# Side-chain swaps in a minibinder against a DUF507 family protein

The target is a bacterial DUF507 family protein.

Target sequence: MISERQIDLLAGHLVHGLIARGSILALADEKDLIACVVEMMSANFEQETRIEDEADKQAEALARQNPGVDPARLRAGIRQRLAAKAGFTL

Starting minibinder: MSEKLLEGLKQIAEALIEAVKNMPNPPPDFEGVPEIDVENLSPEEVKKLFVRILKAFRRVFPGIGEELAENFKKLLQ

This is the structural model for those sequences.
């Protein structure tokens, strides 16, 4: 999972860089815009991690019962179903 | 989310989409991105779009924090 520090750096570089290049006009306070980007990214990655962890658990259990089945293929299918059930876009 | 913040996010999303349009051979991760019209998106749709595009950039330009920002800066040239 990407760290909070890395998300902070990405958001800051994105907003500052686009303003400096003249690609956007900061009508809102720049700090508030950066904080909003950070919040959106953090919440999304946290939910993605939870879905991936649950998919791993289910795939491992199913693969244990079915020797010869590729766990990675099971994980992919389970991940898609869990995301769809949660209304989450992978 | 205030109206000013939403407008700022829309501007960022439009700039990201423009960067993808300028890629000569965009990877499959960016499929559909050049065709997105941000103007008519609801606030929730803008948030989902923003995260979708940034996650695609992260996968195409592997790196954490500063590396991703540098790769992104090159793409915007």

All structures and binding effects here are computed, and would need confirming at the bench.

## Lys4→Tyr + Glu66→Tyr

With tyrosines replacing charged residues in binder helices 1 and 3, predicted binding stays about the same. Neither version has a reliably modelled position on the target, so there are no contacts to compare. The start remains the parent sequence, the best design so far and the basis of the next mutant.

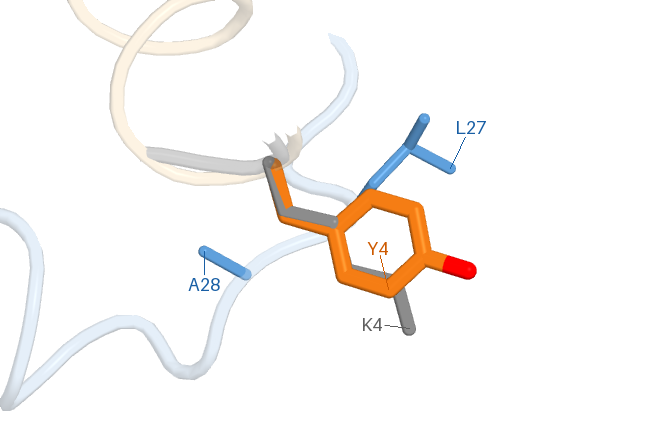
Lys4→Tyr near target Leu27 and Ala28, with the old side chain in gray, the new one in orange and target residues in blue. These views use one predicted model apiece and draw its polar contacts as dashes; the description keeps to bonds found in a majority of the models.

## Gln11→Met

Trading a polar amide in helix 1 for methionine gives a poorer predicted binder. Methionine cannot hydrogen-bond as glutamine does, but both complexes are too uncertain to show whether that is the cause.

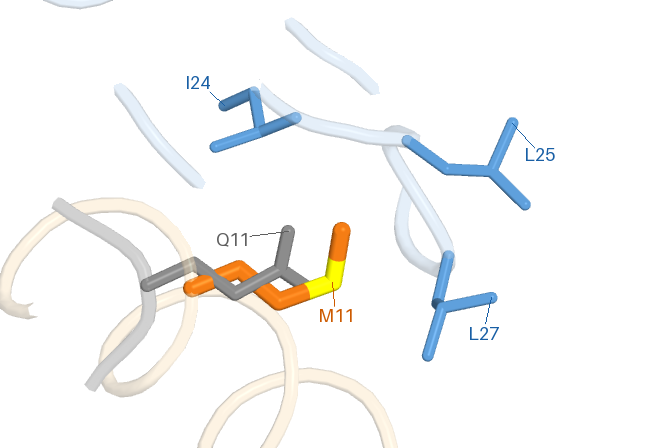
Gln11→Met beside target Ile24, Leu25 and Leu27.

## Ile12→Ser

Serine at the next position also makes a poorer predicted binder. Losing a bulky hydrophobic side chain may be the cost, though again there is no trustworthy placement to check.

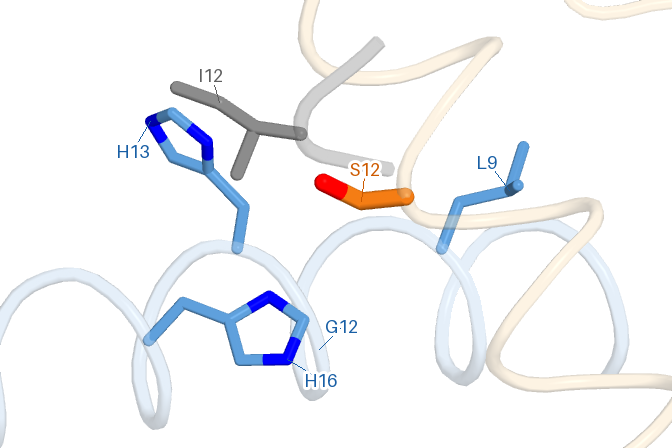
Ile12→Ser with target Leu9, Gly12, His13 and His16, the old binder superimposed on the new pose.

## Val51→Ile

Lengthening this helix 2 valine to isoleucine yields a comparable predicted binder. The mutant does settle into a defined position, with Ile51 against target Met40, Met41 and Asn44, but that brings no clear advantage and valine stays.

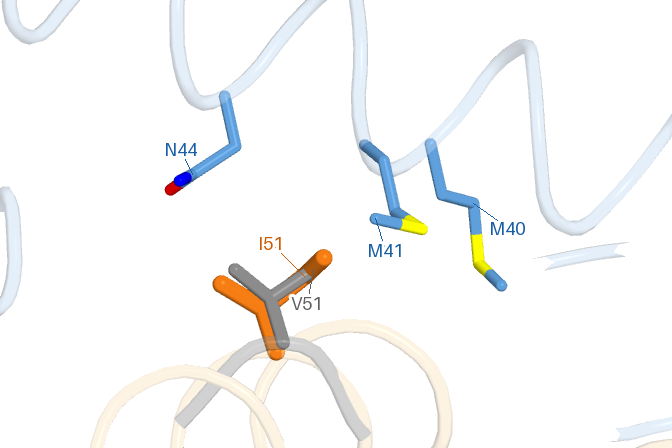
Val51→Ile with target Met40, Met41 and Asn44.

## Gln11→Phe + Lys47→Met

This mutant, with new hydrophobic residues in helices 1 and 2, is a poorer predicted binder. Its contacts are uncertain, and the effects of the two swaps cannot be separated, although the result echoes the earlier loss of Gln11.

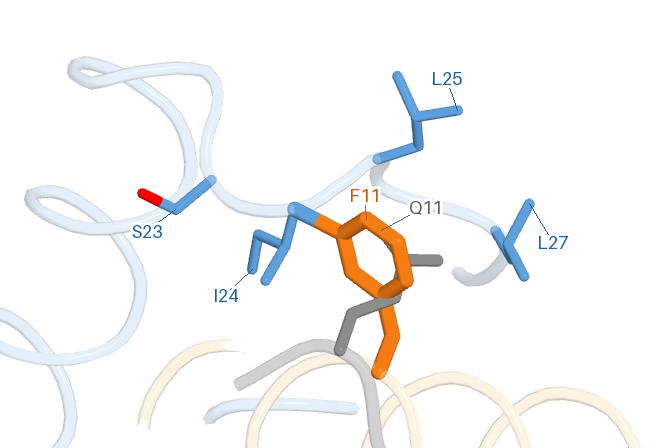
Gln11→Phe near target Ser23, Ile24, Leu25 and Leu27.

## Arg58→Ile

Isoleucine in place of this helix 2 arginine makes a far better predicted binder. Where the parent sequence has no dependable placement, the mutant nestles Ile58 among target Ile2, Leu10 and Phe45. That patch is nonpolar, so it probably welcomes a compact hydrocarbon side chain, whereas burying arginine would strip water from a charge without offering it a partner. This mutant becomes the parent sequence.

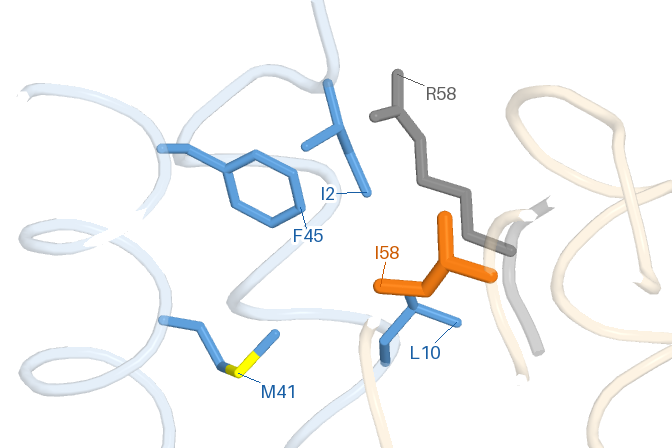
Arg58→Ile among target Ile2, Leu10, Met41 and Phe45.

## Gln11→Leu + Leu68→Met

Together, these swaps in helices 1 and 3 produce a far poorer predicted binder. Met68 touches target Leu10 as leucine did. Leu11 still meets target Ile24 but cannot make glutamine's hydrogen bond to the backbone of target Leu25, and binder Ile12 loses target Leu33. The missing bond is a plausible cause, since every replacement of Gln11 so far has fared badly, but Met68 may contribute.

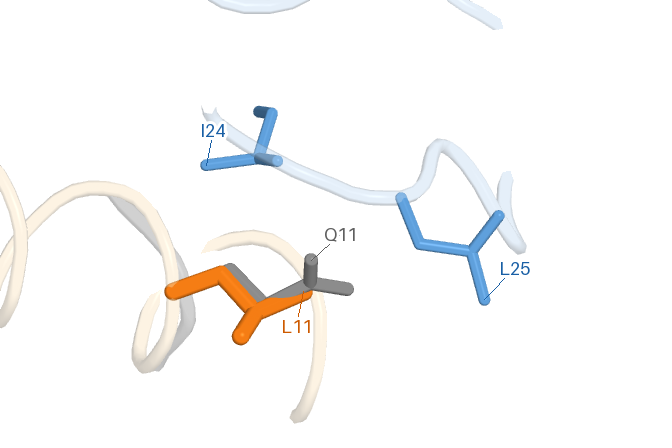
Gln11→Leu next to target Ile24 and Leu25.

## Leu9→Met + Arg59→Trp

Methionine in helix 1 with tryptophan in helix 2 is also a far poorer predicted binder. Binder residue 9 keeps target Cys36 and Met40 but exchanges Leu33 for Val37. Tryptophan forfeits arginine's hydrogen bond to the backbone of target Leu90 and finds no lasting partner. Binder Leu5, Ile12 and Ile58 also lose target Ala28, Leu33 and Phe45, respectively, suggesting a disturbance that spreads across the interface.

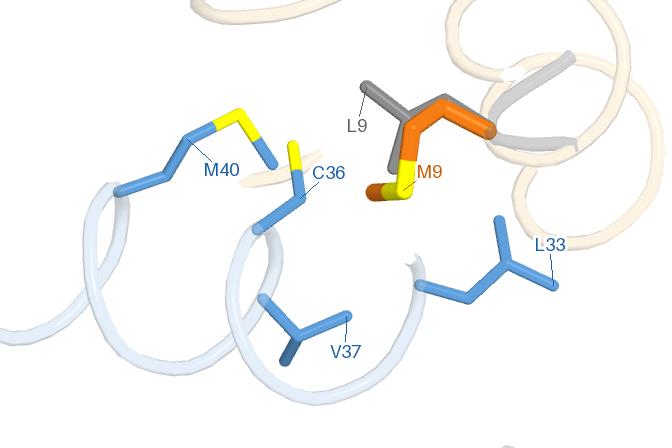
Binder Leu9→Met with target Leu33, Cys36, Val37 and Met40.

## Ile64→Gly

Removing this side chain from the loop between helices 2 and 3 gives a better predicted binder. Isoleucine rested against target Gln6, which glycine only grazes, and binder Phe72 loses target Leu10, so the contacts do not explain the gain. Glycine can adopt backbone angles that isoleucine cannot, which may ease the turn. Gly64 joins Ile58 in the parent sequence.

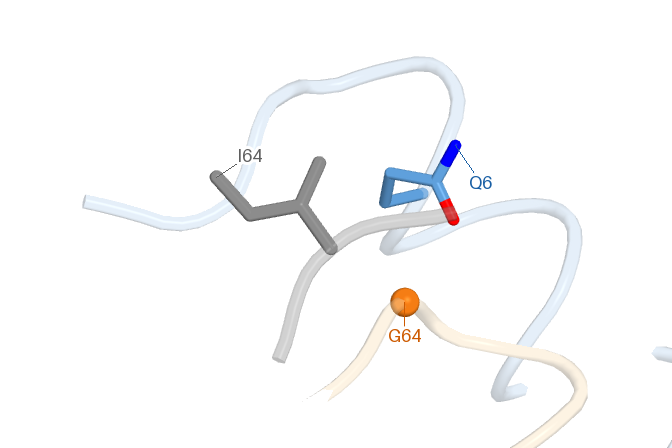
Ile64→Gly beside target Gln6.

## Val33→Ile + Gly65→Pro

These two loop swaps leave a poorer predicted binder. Binder residue 33 has no persistent target contact in either form. Pro65 leans on target Gln6 and Leu9, but the backbone hydrogen bond from Gly65 to that glutamine is gone. Proline lacks a backbone NH and stiffens the loop, either of which could account for the decline.

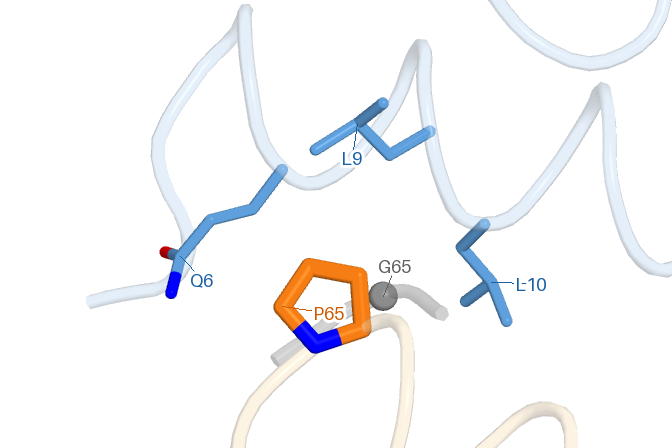
Gly65→Pro near target Gln6, Leu9 and Leu10.

## Val51→Leu

With leucine at this helix 2 position, the mutant is a poorer predicted binder. It keeps target Met40 and Asn44 but lets go of Met41. Along the helix, binder Leu54, Lys55 and Ile58 lose target Leu10, Phe45 and Ile2, respectively, though Lys55 gains a hydrogen bond to the backbone of target Thr89. Isoleucine was tolerated in the starting design, so shape may matter more than size: it and valine branch next to the backbone, while leucine branches farther out.

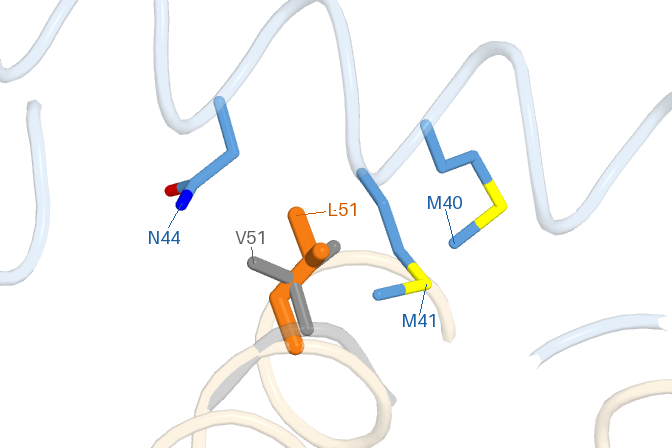
Val51→Leu with target Met40, Met41 and Asn44.

## Leu54→Ile + Arg59→Pro

A far poorer predicted binder results from this helix 2 pair. Leu54 reached target Leu10, Leu14 and Met41, whereas isoleucine reaches only Met41. Proline drops the bond to target Leu90 and may distort the helix, which would fit binder Lys55 losing target Asn44 and Ile58 losing target Leu10. New contacts elsewhere, including a salt bridge from binder Glu66 to target Arg5, do not compensate.

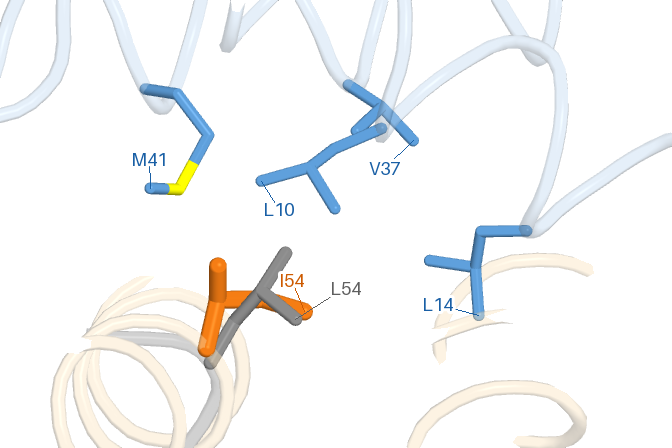
Leu54→Ile among target Leu10, Leu14, Val37 and Met41.

## Leu54→Lys + Arg59→Val

Lysine and valine at the same positions likewise make a far poorer predicted binder. The complex can no longer be modelled reliably. Lysine would bring a charge into leucine's hydrophobic site, and valine cannot reproduce arginine's bond to target Leu90. Either or both could be responsible.

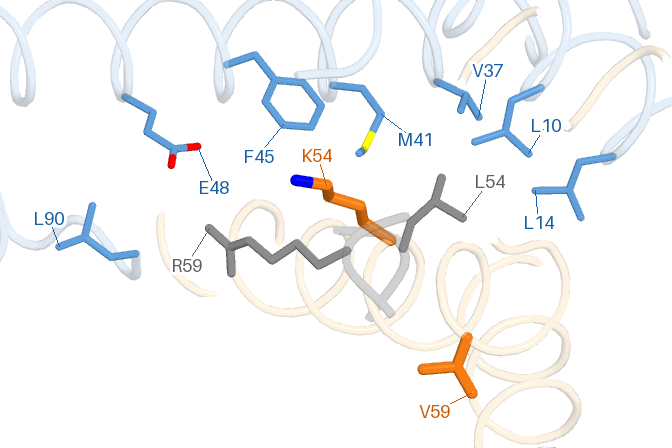
Leu54→Lys + Arg59→Val overlaid on the earlier design's pose, with target Leu10, Leu14, Val37, Met41, Phe45, Glu48 and Leu90.

## Phe72→Ile + Lys73→Leu

Changing these neighbors in helix 3 gives a better predicted binder. Ile72 keeps phenylalanine's contact with target Leu14 and gives up Leu18. Lys73 only brushed target His13, Gly17 and Arg21, but leucine lies against Leu14, Gly17, Leu18 and Arg21, and its backbone hydrogen-bonds to that arginine. Binder Ala69 also gains target Leu14.

Leucine probably fills the hollow that Gly17, with no side chain, leaves on the target helix, although neither swap is tested alone. Both enter the parent sequence.

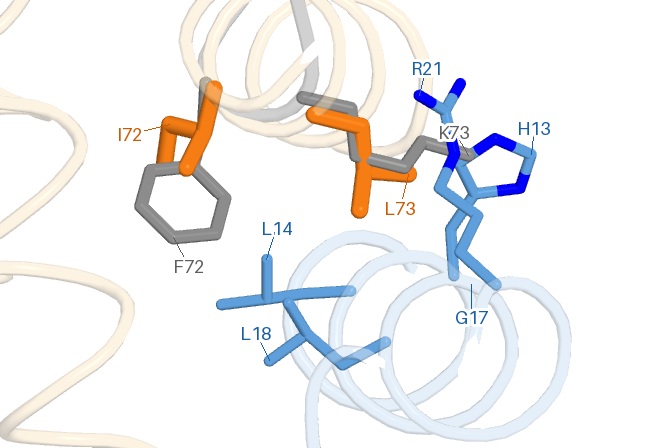
Phe72→Ile + Lys73→Leu with target His13, Leu14, Gly17, Leu18 and Arg21.

## Glu70→Tyr

Tyrosine at this helix 3 position leaves predicted binding essentially unchanged. Glutamate's salt bridge to target Arg21 disappears, and the ring makes no consistent contact in its place. The bridge may be worth little, as is common for charge pairs exposed to water. Glu70 stays.

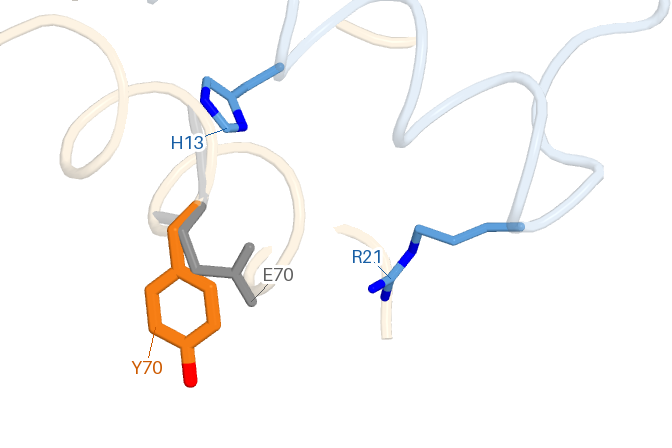
Glu70→Tyr near target His13 and Arg21.

## Leu73→Phe

The phenylalanine mutant is about as good a predicted binder as the parent sequence. It preserves leucine's contacts and adds target His13, which binder Glu70 now touches too. The site seems to accept either hydrophobic side chain without rewarding extra bulk, and leucine is retained.

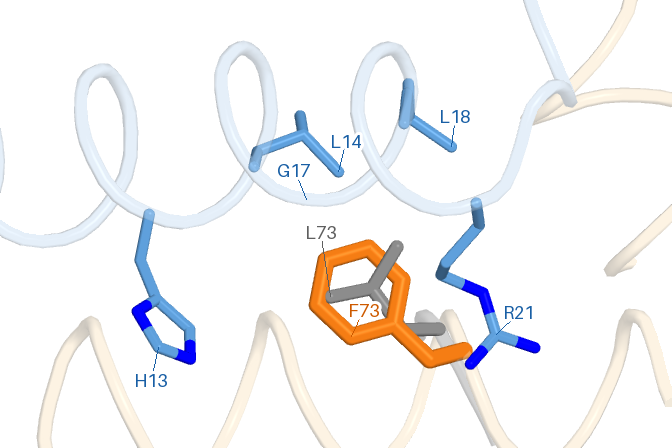
Leu73→Phe beside target His13, Leu14, Gly17, Leu18 and Arg21.

## Ile72→Val

Trimming isoleucine to valine makes neither a better nor a poorer predicted binder. Both reach target Leu14, so the extra carbon appears dispensable. The parent sequence keeps Ile72.

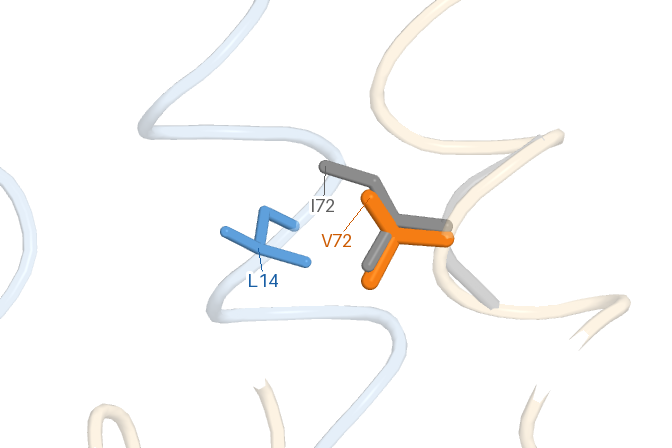
Ile72→Val next to target Leu14.

## What this target wants from a binder

The best design overall carries Arg58→Ile + Ile64→Gly + Phe72→Ile + Lys73→Leu. It is a far better predicted binder than the start, with a confidently modelled interface.

Its sequence: MSEKLLEGLKQIAEALIEAVKNMPNPPPDFEGVPEIDVENLSPEEVKKLFVRILKAFIRVFPGGGEELAENILKLLQ

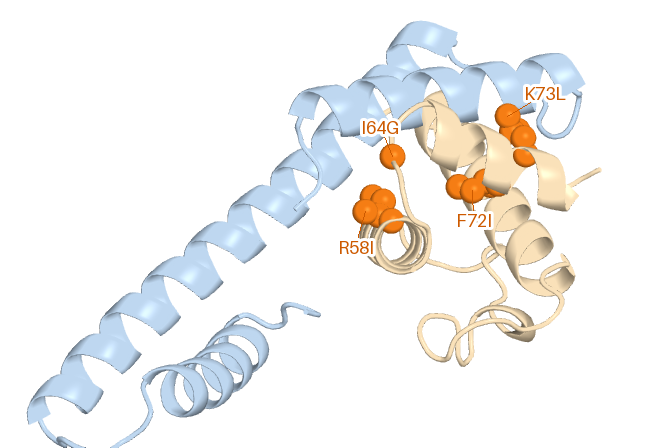
The final complex, with the target in pale blue, the binder in pale orange and side chains that differ from the start as orange spheres.

The predictions favor well-fitted hydrophobic side chains along binder helix 2. The clearest preference is for isoleucine over arginine at 58, facing target Ile2, Leu10 and Phe45. Binder Leu54 covers target Leu10 and Met41, while position 51 suits valine, and perhaps isoleucine, better than leucine.

On helix 1, binder Leu9 and Ile12 supply nonpolar contact around target Leu33. On helix 3, the favored combination is isoleucine or valine at 72 with leucine or phenylalanine at 73, over target Leu14, Gly17 and Leu18. The preceding loop does best with glycines at 64 and 65.

The predictions also favor keeping binder Gln11 and Arg59, which hydrogen-bond to the target backbone at Leu25 and Leu90, although Arg59 is only ever changed alongside another residue. They argue against hydrophobic replacements for those polar residues, charges facing the nonpolar patches, and, on the evidence of paired swaps, proline at 59 or 65.